Student: How does an antibody grip a surface where exposed hydrophobic side chains lie among acids and bases? That is the problem at this mostly helical site on a DUF1330 domain-containing protein from Bacteroidota.

The target is: MIYITQLIYVIAGQEEIFHQFEDIAIPTILKYNGRLTLRIRPTEESIIEKNIEKPYEIHLVEFNSQEDFDNFKQDEERKKFLHLKEKSIQSSILIQGTKL

The starting Fv is: VH: QVQLVESGGGVVRPGRSLRLSCAASGFTPYSPRSNWVRQAPGKGLEWVAYIRESSGPKYYRDSVKGRFTISRDDSKNTLYLQMNSLRTEDTAVYYCARKIIVLSSEDKDWRFMTVWGLGTTVTVSS VL: DIVMTQSPLSLSVTPGEPASISCRSSQSLDLADGLSFLDWYLQKPGHSPQLLIYLASKRASGVPDRFSGSGSGTEYTLKISRVEAEDVGVYYCMQNVQAQLTFGQGTKLEIK

Tutor: Covering hydrophobic groups is favorable, but burying charges without partners is costly. The structures and binding changes here are all computed by a model, not measured. Binder residues carry HC or LC for heavy or light chain, unprefixed residues are the target's, and numbering is sequential along each chain.

Student: Consider HC K108->R/HC D109->R in CDR-H3. The lysine has no steady contact, and the aspartate sits near the like-charged E77. Does this raise, lower, or preserve binding?

Tutor: It roughly preserves predicted binding, so the start remains the running best. HC R108 makes a backbone hydrogen bond to K31. HC R109 forms a salt bridge with E77 but approaches K80, perhaps trading one repulsion for another.

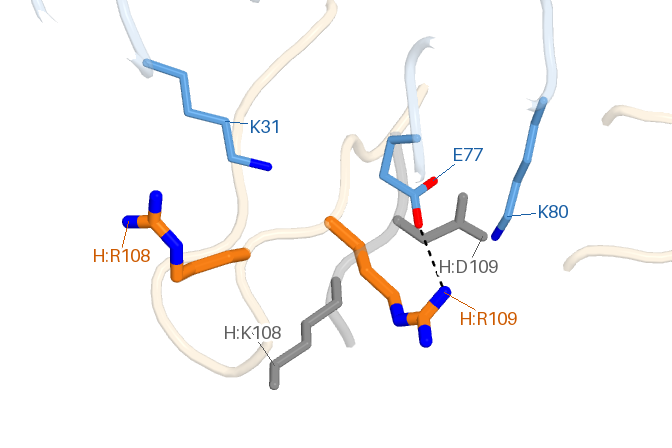
HC K108->R/HC D109->R near K31, E77 and K80, with old side chains gray, new ones orange and target residues blue. Only one of the repeated predictions is pictured each time, with dashes for its possible hydrogen bonds; the discussion ignores those that don't recur across predictions.

Student: HC S31 in CDR-H1 has no steady contact, while HC W110 in CDR-H3 lies against I24, P27, T28, E77 and F81. Is the binder worse after HC S31->N/HC W110->L?

Tutor: No, it is predicted to bind better and becomes the running best. HC N31 finds no partner, HC L110 rests on P27, and LC K58 gains a salt bridge with E77. Leucine may fit more easily, though neither mutation is tested alone.

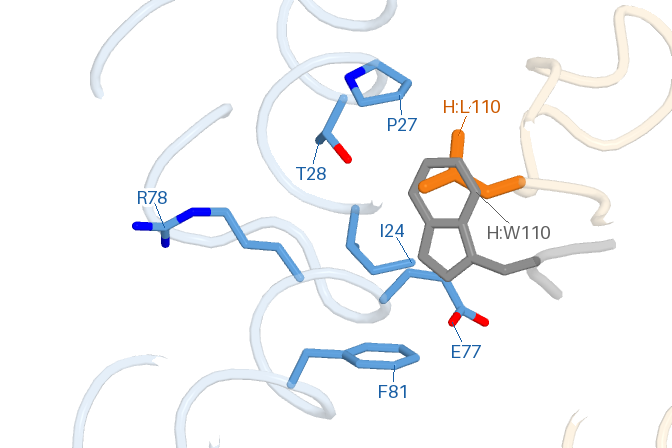
HC W110->L near I24, P27, T28, E77 and F81.

Student: I only have budget for improvements. Does HC Y30->F/LC L31->V/LC L35->I/LC F37->S qualify? The CDR-H1 tyrosine touches I26 and P27 and hydrogen-bonds to R39. In CDR-L1, LC L31 meets L84, LC L35 meets F81, and LC F37 meets Q20 and F81.

Tutor: It doesn't; predicted binding falls sharply, and no reliable pose emerges. Reshaping the light chain's hydrophobic patch may be responsible.

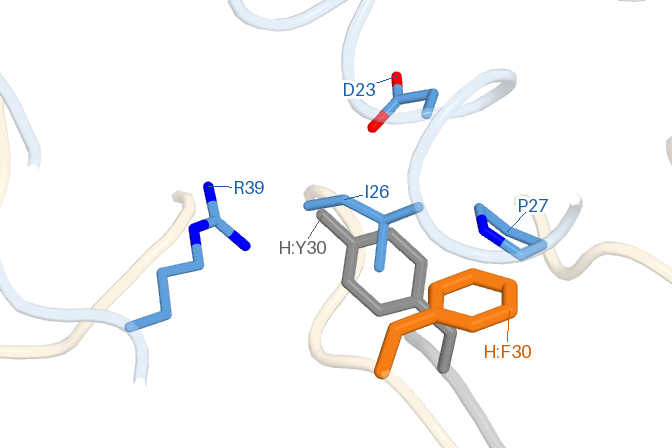
HC Y30->F near D23, I26, P27 and R39.

Student: Consider HC R52->G/HC L110->T/LC A32->T/LC F37->W. The CDR-H2 arginine pairs with E16 and D23 and lies against H19, and the leucine touches P27. Both CDR-L1 residues touch F81, with LC F37 also reaching Q20. Which way does binding move?

Tutor: Far down, in the prediction, with no dependable pose. Losing the arginine's salt bridges is one plausible cause among several.

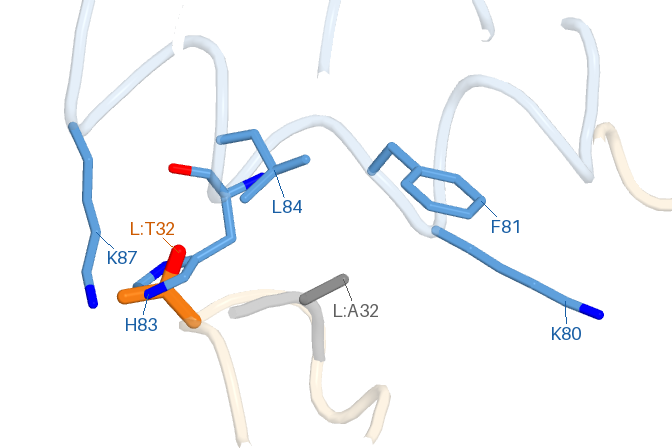
LC A32->T laid onto the earlier design's pose, near K80, F81, H83 and L84.

Student: Is the binder worse after HC Y30->G/HC D109->R/LC V97->A? The tyrosine contacts I26, P27 and R39, the aspartate now has no steady partner, and the CDR-L3 valine makes a backbone hydrogen bond to Q20.

Tutor: No, modelled binding improves, making this the running best. HC G30 loses the tyrosine's contacts, HC R109 grazes E77, and LC A97 brushes I17 and Q20. HC L110 gains packing and a backbone hydrogen bond with E77, and LC L31 reaches F81, while the LC K58 salt bridge goes. The loops may settle better overall.

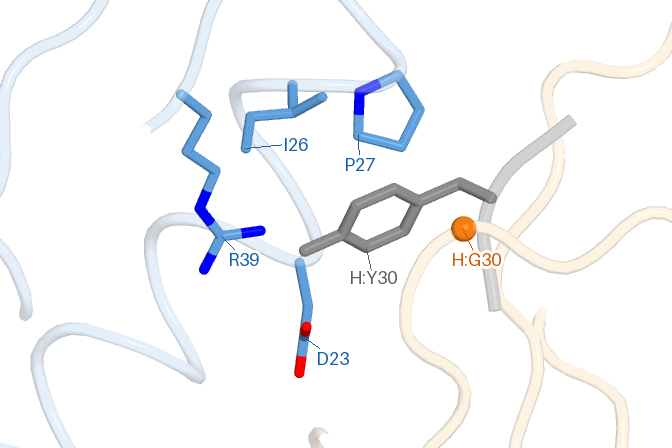
HC Y30->G near D23, I26, P27 and R39.

Student: HC Y50 in CDR-H2 packs against and hydrogen-bonds to E16, and LC N96 in CDR-L3 has a backbone hydrogen bond to Q20. Does HC Y50->N/LC N96->T earn a place in my budget?

Tutor: It doesn't; expected binding goes down. LC T96 keeps the backbone bond, but HC N50 leaves E16, and HC R33 loses its salt bridge to D23. Asparagine is probably too short to replace the tyrosine.

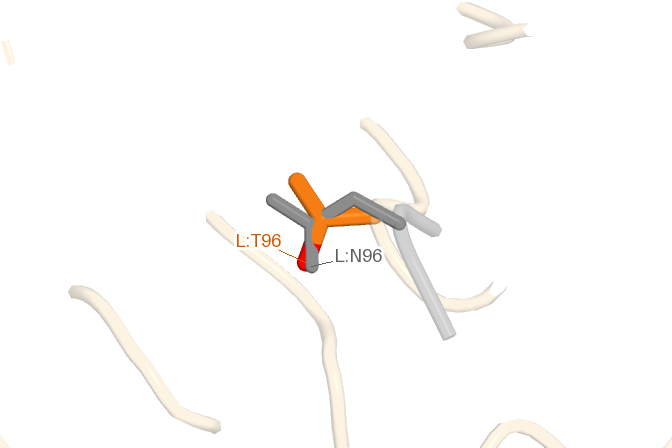
LC N96->T, with no target residue close enough to draw.

Student: Consider HC R33->H/HC R52->N/HC I101->N/LC N96->Y. HC R33 in CDR-H1 pairs with D23, HC R52 engages E16, H19 and D23, HC I101 in CDR-H3 touches D23, and LC N96 bonds to Q20. Does binding rise, fall or hold?

Tutor: It is predicted to fall steeply, and the binder cannot be placed confidently. Removing positive charge opposite the target's acids is a likely contributor.

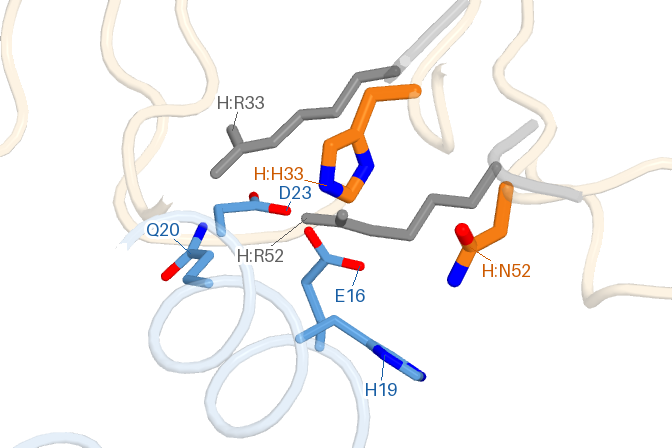
HC R33->H/HC R52->N laid onto the earlier design's pose, near E16, H19, Q20 and D23.

Student: HC G56 in CDR-H2 grazes R41, and LC L55 in CDR-L2 rests on F81. Is HC G56->W/LC L55->F worse than the running best?

Tutor: Yes, its computed binding is far worse. HC W56 makes a backbone hydrogen bond to R41, and LC F55 still meets F81. HC E53 switches its salt bridge from R41 to R39, and LC L35 leaves K80. The added bulk may displace neighbors.

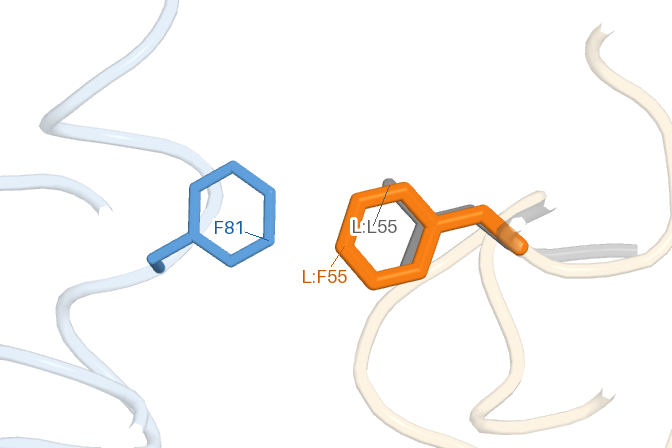
LC L55->F beside F81.

Student: Does HC F112->L/LC K58->E qualify as an improvement? The CDR-H3 phenylalanine lies on I24, and the CDR-L2 lysine sits near the like-charged K80.

Tutor: It doesn't; predicted binding drops sharply. LC E58 only skims K80, HC L112 has no steady contact, and HC L110 also loses I24. Lost hydrophobic packing may outweigh any relief of repulsion.

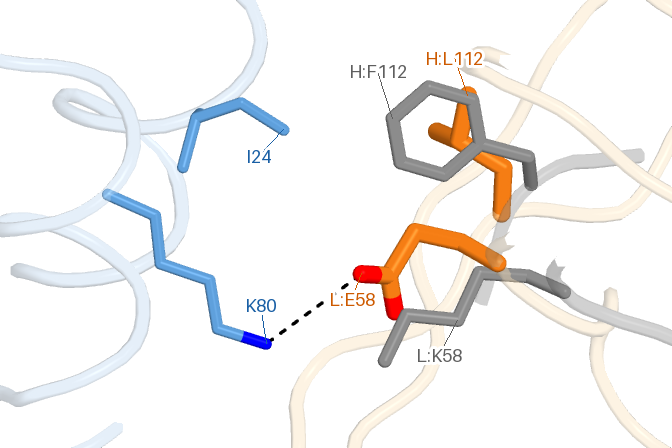
HC F112->L/LC K58->E near I24 and K80.

Student: Consider HC T114->V/LC A32->G/LC N96->H/LC A97->V. The CDR-H3 threonine has no steady contact, LC A32 brushes K80 and H83, LC N96 bonds to Q20, and LC A97 grazes I17 and Q20. What happens to binding?

Tutor: The prediction is lower. HC V114 stays unengaged, LC G32 brushes H83, LC H96 keeps the backbone bond, and LC V97 keeps the light contacts. These small differences don't explain the loss.

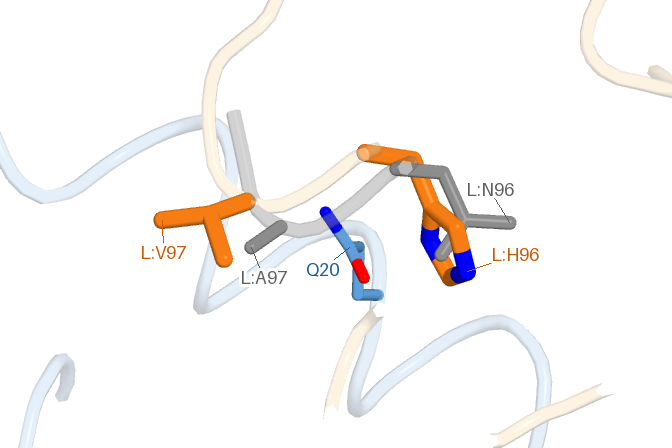
LC N96->H/LC A97->V beside Q20.

Student: HC I101 touches D23, while LC D33 in CDR-L1 has no steady partner. Is the binder worse after HC I101->V/LC D33->P?

Tutor: No, this candidate is predicted to bind better and becomes the running best. HC V101 meets D23 and P27, LC P33 and LC A32 settle against H83, and LC L31 leaves F81 but gains a backbone hydrogen bond to K87. Proline may steady the loop, though the valine could also contribute.

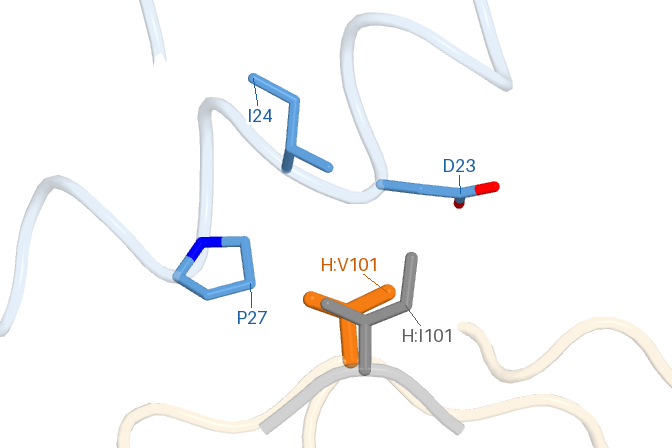
HC I101->V near D23, I24 and P27.

Student: Is HC Y50->H/LC P33->Y worth my budget? The tyrosine holds E16 by packing and a hydrogen bond, and the proline rests on H83.

Tutor: It isn't; modelled binding is much weaker. HC H50 hardly reaches E16, LC Y33 moves to K80, and the backbone bonds to E77 and K87 disappear. Either a looser hold on E16 or a rearranged CDR-L1 could be responsible.

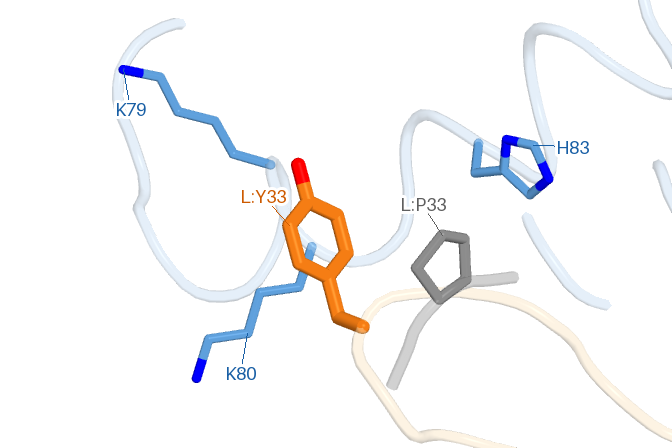
LC P33->Y near K79, K80 and H83.

Student: Consider HC R33->N/HC R52->K. Here HC R33 only grazes E16, Q20 and D23, while HC R52 bridges both acids and touches H19. Is binding raised, lowered or preserved?

Tutor: Greatly lowered, in the prediction. HC N33 hydrogen-bonds to D23, and HC K52 keeps H19 and D23 but loses E16. Lysine may be unable to span the acids as arginine's broad guanidinium group does.

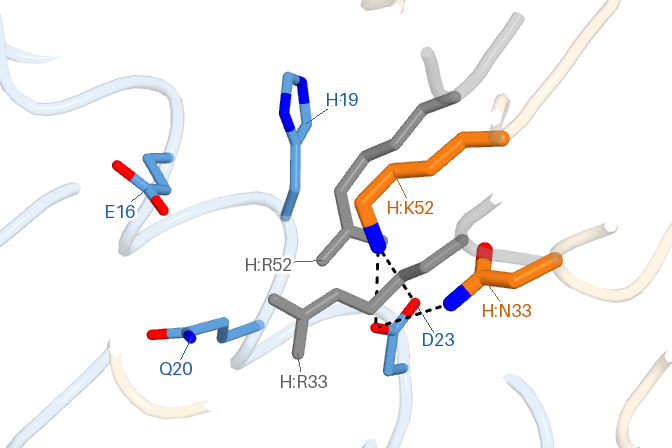
HC R33->N/HC R52->K near E16, H19, Q20 and D23.

Student: HC G56 currently has no steady contact, and HC F112 lies against I24 and F81. Is the binder worse after HC G56->P/HC F112->Y?

Tutor: Yes, it is expected to bind worse. HC P56 makes a backbone hydrogen bond to R41, while HC Y112 keeps I24 but loses F81. The hydroxyl may suit this hydrophobic spot poorly, or proline may strain CDR-H2.

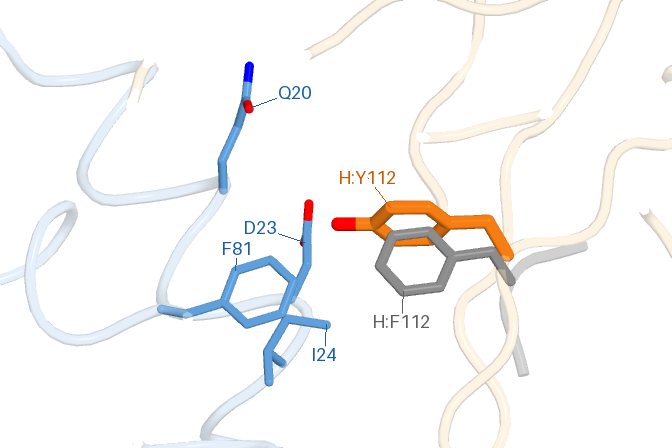
HC F112->Y near Q20, D23, I24 and F81.

Student: Does HC E53->D/HC I100->Y/LC D30->E/LC A32->G qualify for my budget? HC E53 in CDR-H2 pairs with R41, and LC A32 touches H83. HC I100 in CDR-H3 and LC D30 in CDR-L1 lack steady contacts.

Tutor: It qualifies; predicted binding goes up, and it becomes the running best. HC D53 keeps the salt bridge, and HC G56 gains a backbone hydrogen bond to R41. HC Y100 and LC E30 remain unengaged, and LC G32 skims H83. The shorter acid may draw CDR-H2 closer, but its effect isn't isolated.

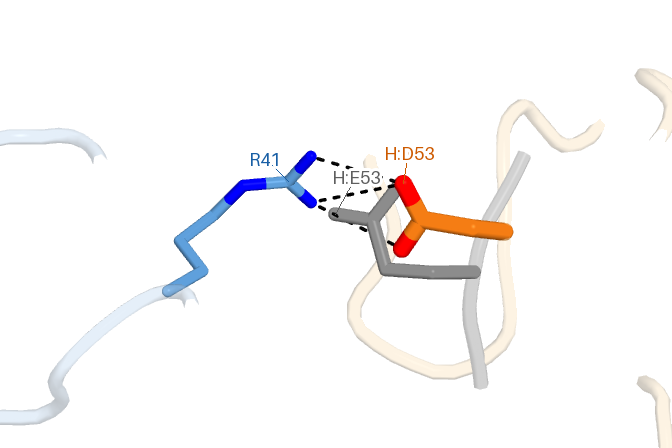
HC E53->D beside R41.

Student: Consider HC R33->A/HC L110->N. The arginine now pairs with E16 and D23, and the leucine covers I24, P27 and E77, with a backbone bond to E77. Does binding rise, fall or hold?

Tutor: Computed binding falls a long way, with no trustworthy pose. The candidate probably gives up both charge pairing and hydrophobic packing.

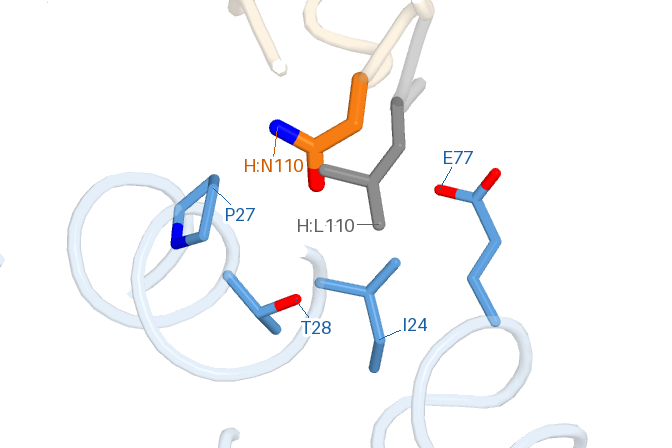
HC L110->N laid onto the earlier design's pose, near I24, P27, T28 and E77.

Student: Which design is best overall?

Tutor: The one carrying HC Y30->G/HC S31->N/HC E53->D/HC I100->Y/HC I101->V/HC D109->R/HC W110->L and LC D30->E/LC A32->G/LC D33->P/LC V97->A. It is predicted to bind far better than the start, with a confidently modelled interface.

Its sequence is: VH: QVQLVESGGGVVRPGRSLRLSCAASGFTPGNPRSNWVRQAPGKGLEWVAYIRDSSGPKYYRDSVKGRFTISRDDSKNTLYLQMNSLRTEDTAVYYCARKYVVLSSEDKRLRFMTVWGLGTTVTVSS VL: DIVMTQSPLSLSVTPGEPASISCRSSQSLELGPGLSFLDWYLQKPGHSPQLLIYLASKRASGVPDRFSGSGSGTEYTLKISRVEAEDVGVYYCMQNAQAQLTFGQGTKLEIK

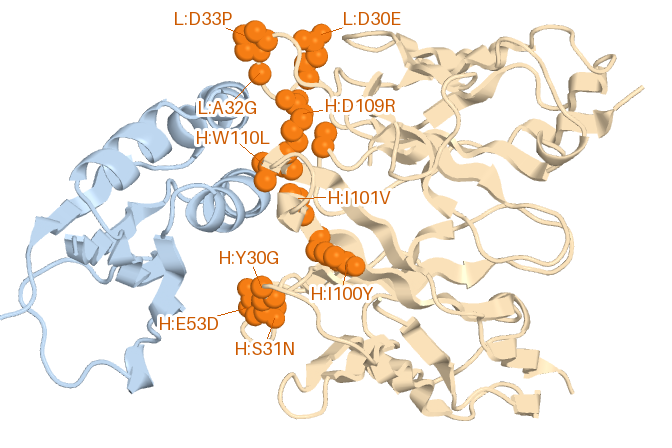
The whole final complex, with the target pale blue, the binder pale orange and side chains that differ from the start as orange spheres.

Student: What does this target want from a binder?

Tutor: The predictions favor matched charges beside a closely fitted hydrophobic patch. Arginines at HC 33 and HC 52 face E16 and D23, a tyrosine at HC 50 hydrogen-bonds to E16, and an acid at HC 53 pairs with R41, with glycine at HC 56.

For I24, P27 and F81, they favor moderate aliphatic side chains at HC 101 and HC 110 and phenylalanine at HC 112. Leucines at LC 31, LC 35 and LC 55, together with LC F37, cover F81 and L84. Proline at LC 33 meets H83, and LC N96 makes a backbone bond to Q20.

They disfavor replacing those arginines, shortening HC Y50, making HC 110 polar, or reshaping the hydrophobic residues of the light chain. A new salt bridge or hydrogen bond is no guarantee of a gain. Because the mutations come in groups, each preference for a single position remains an inference.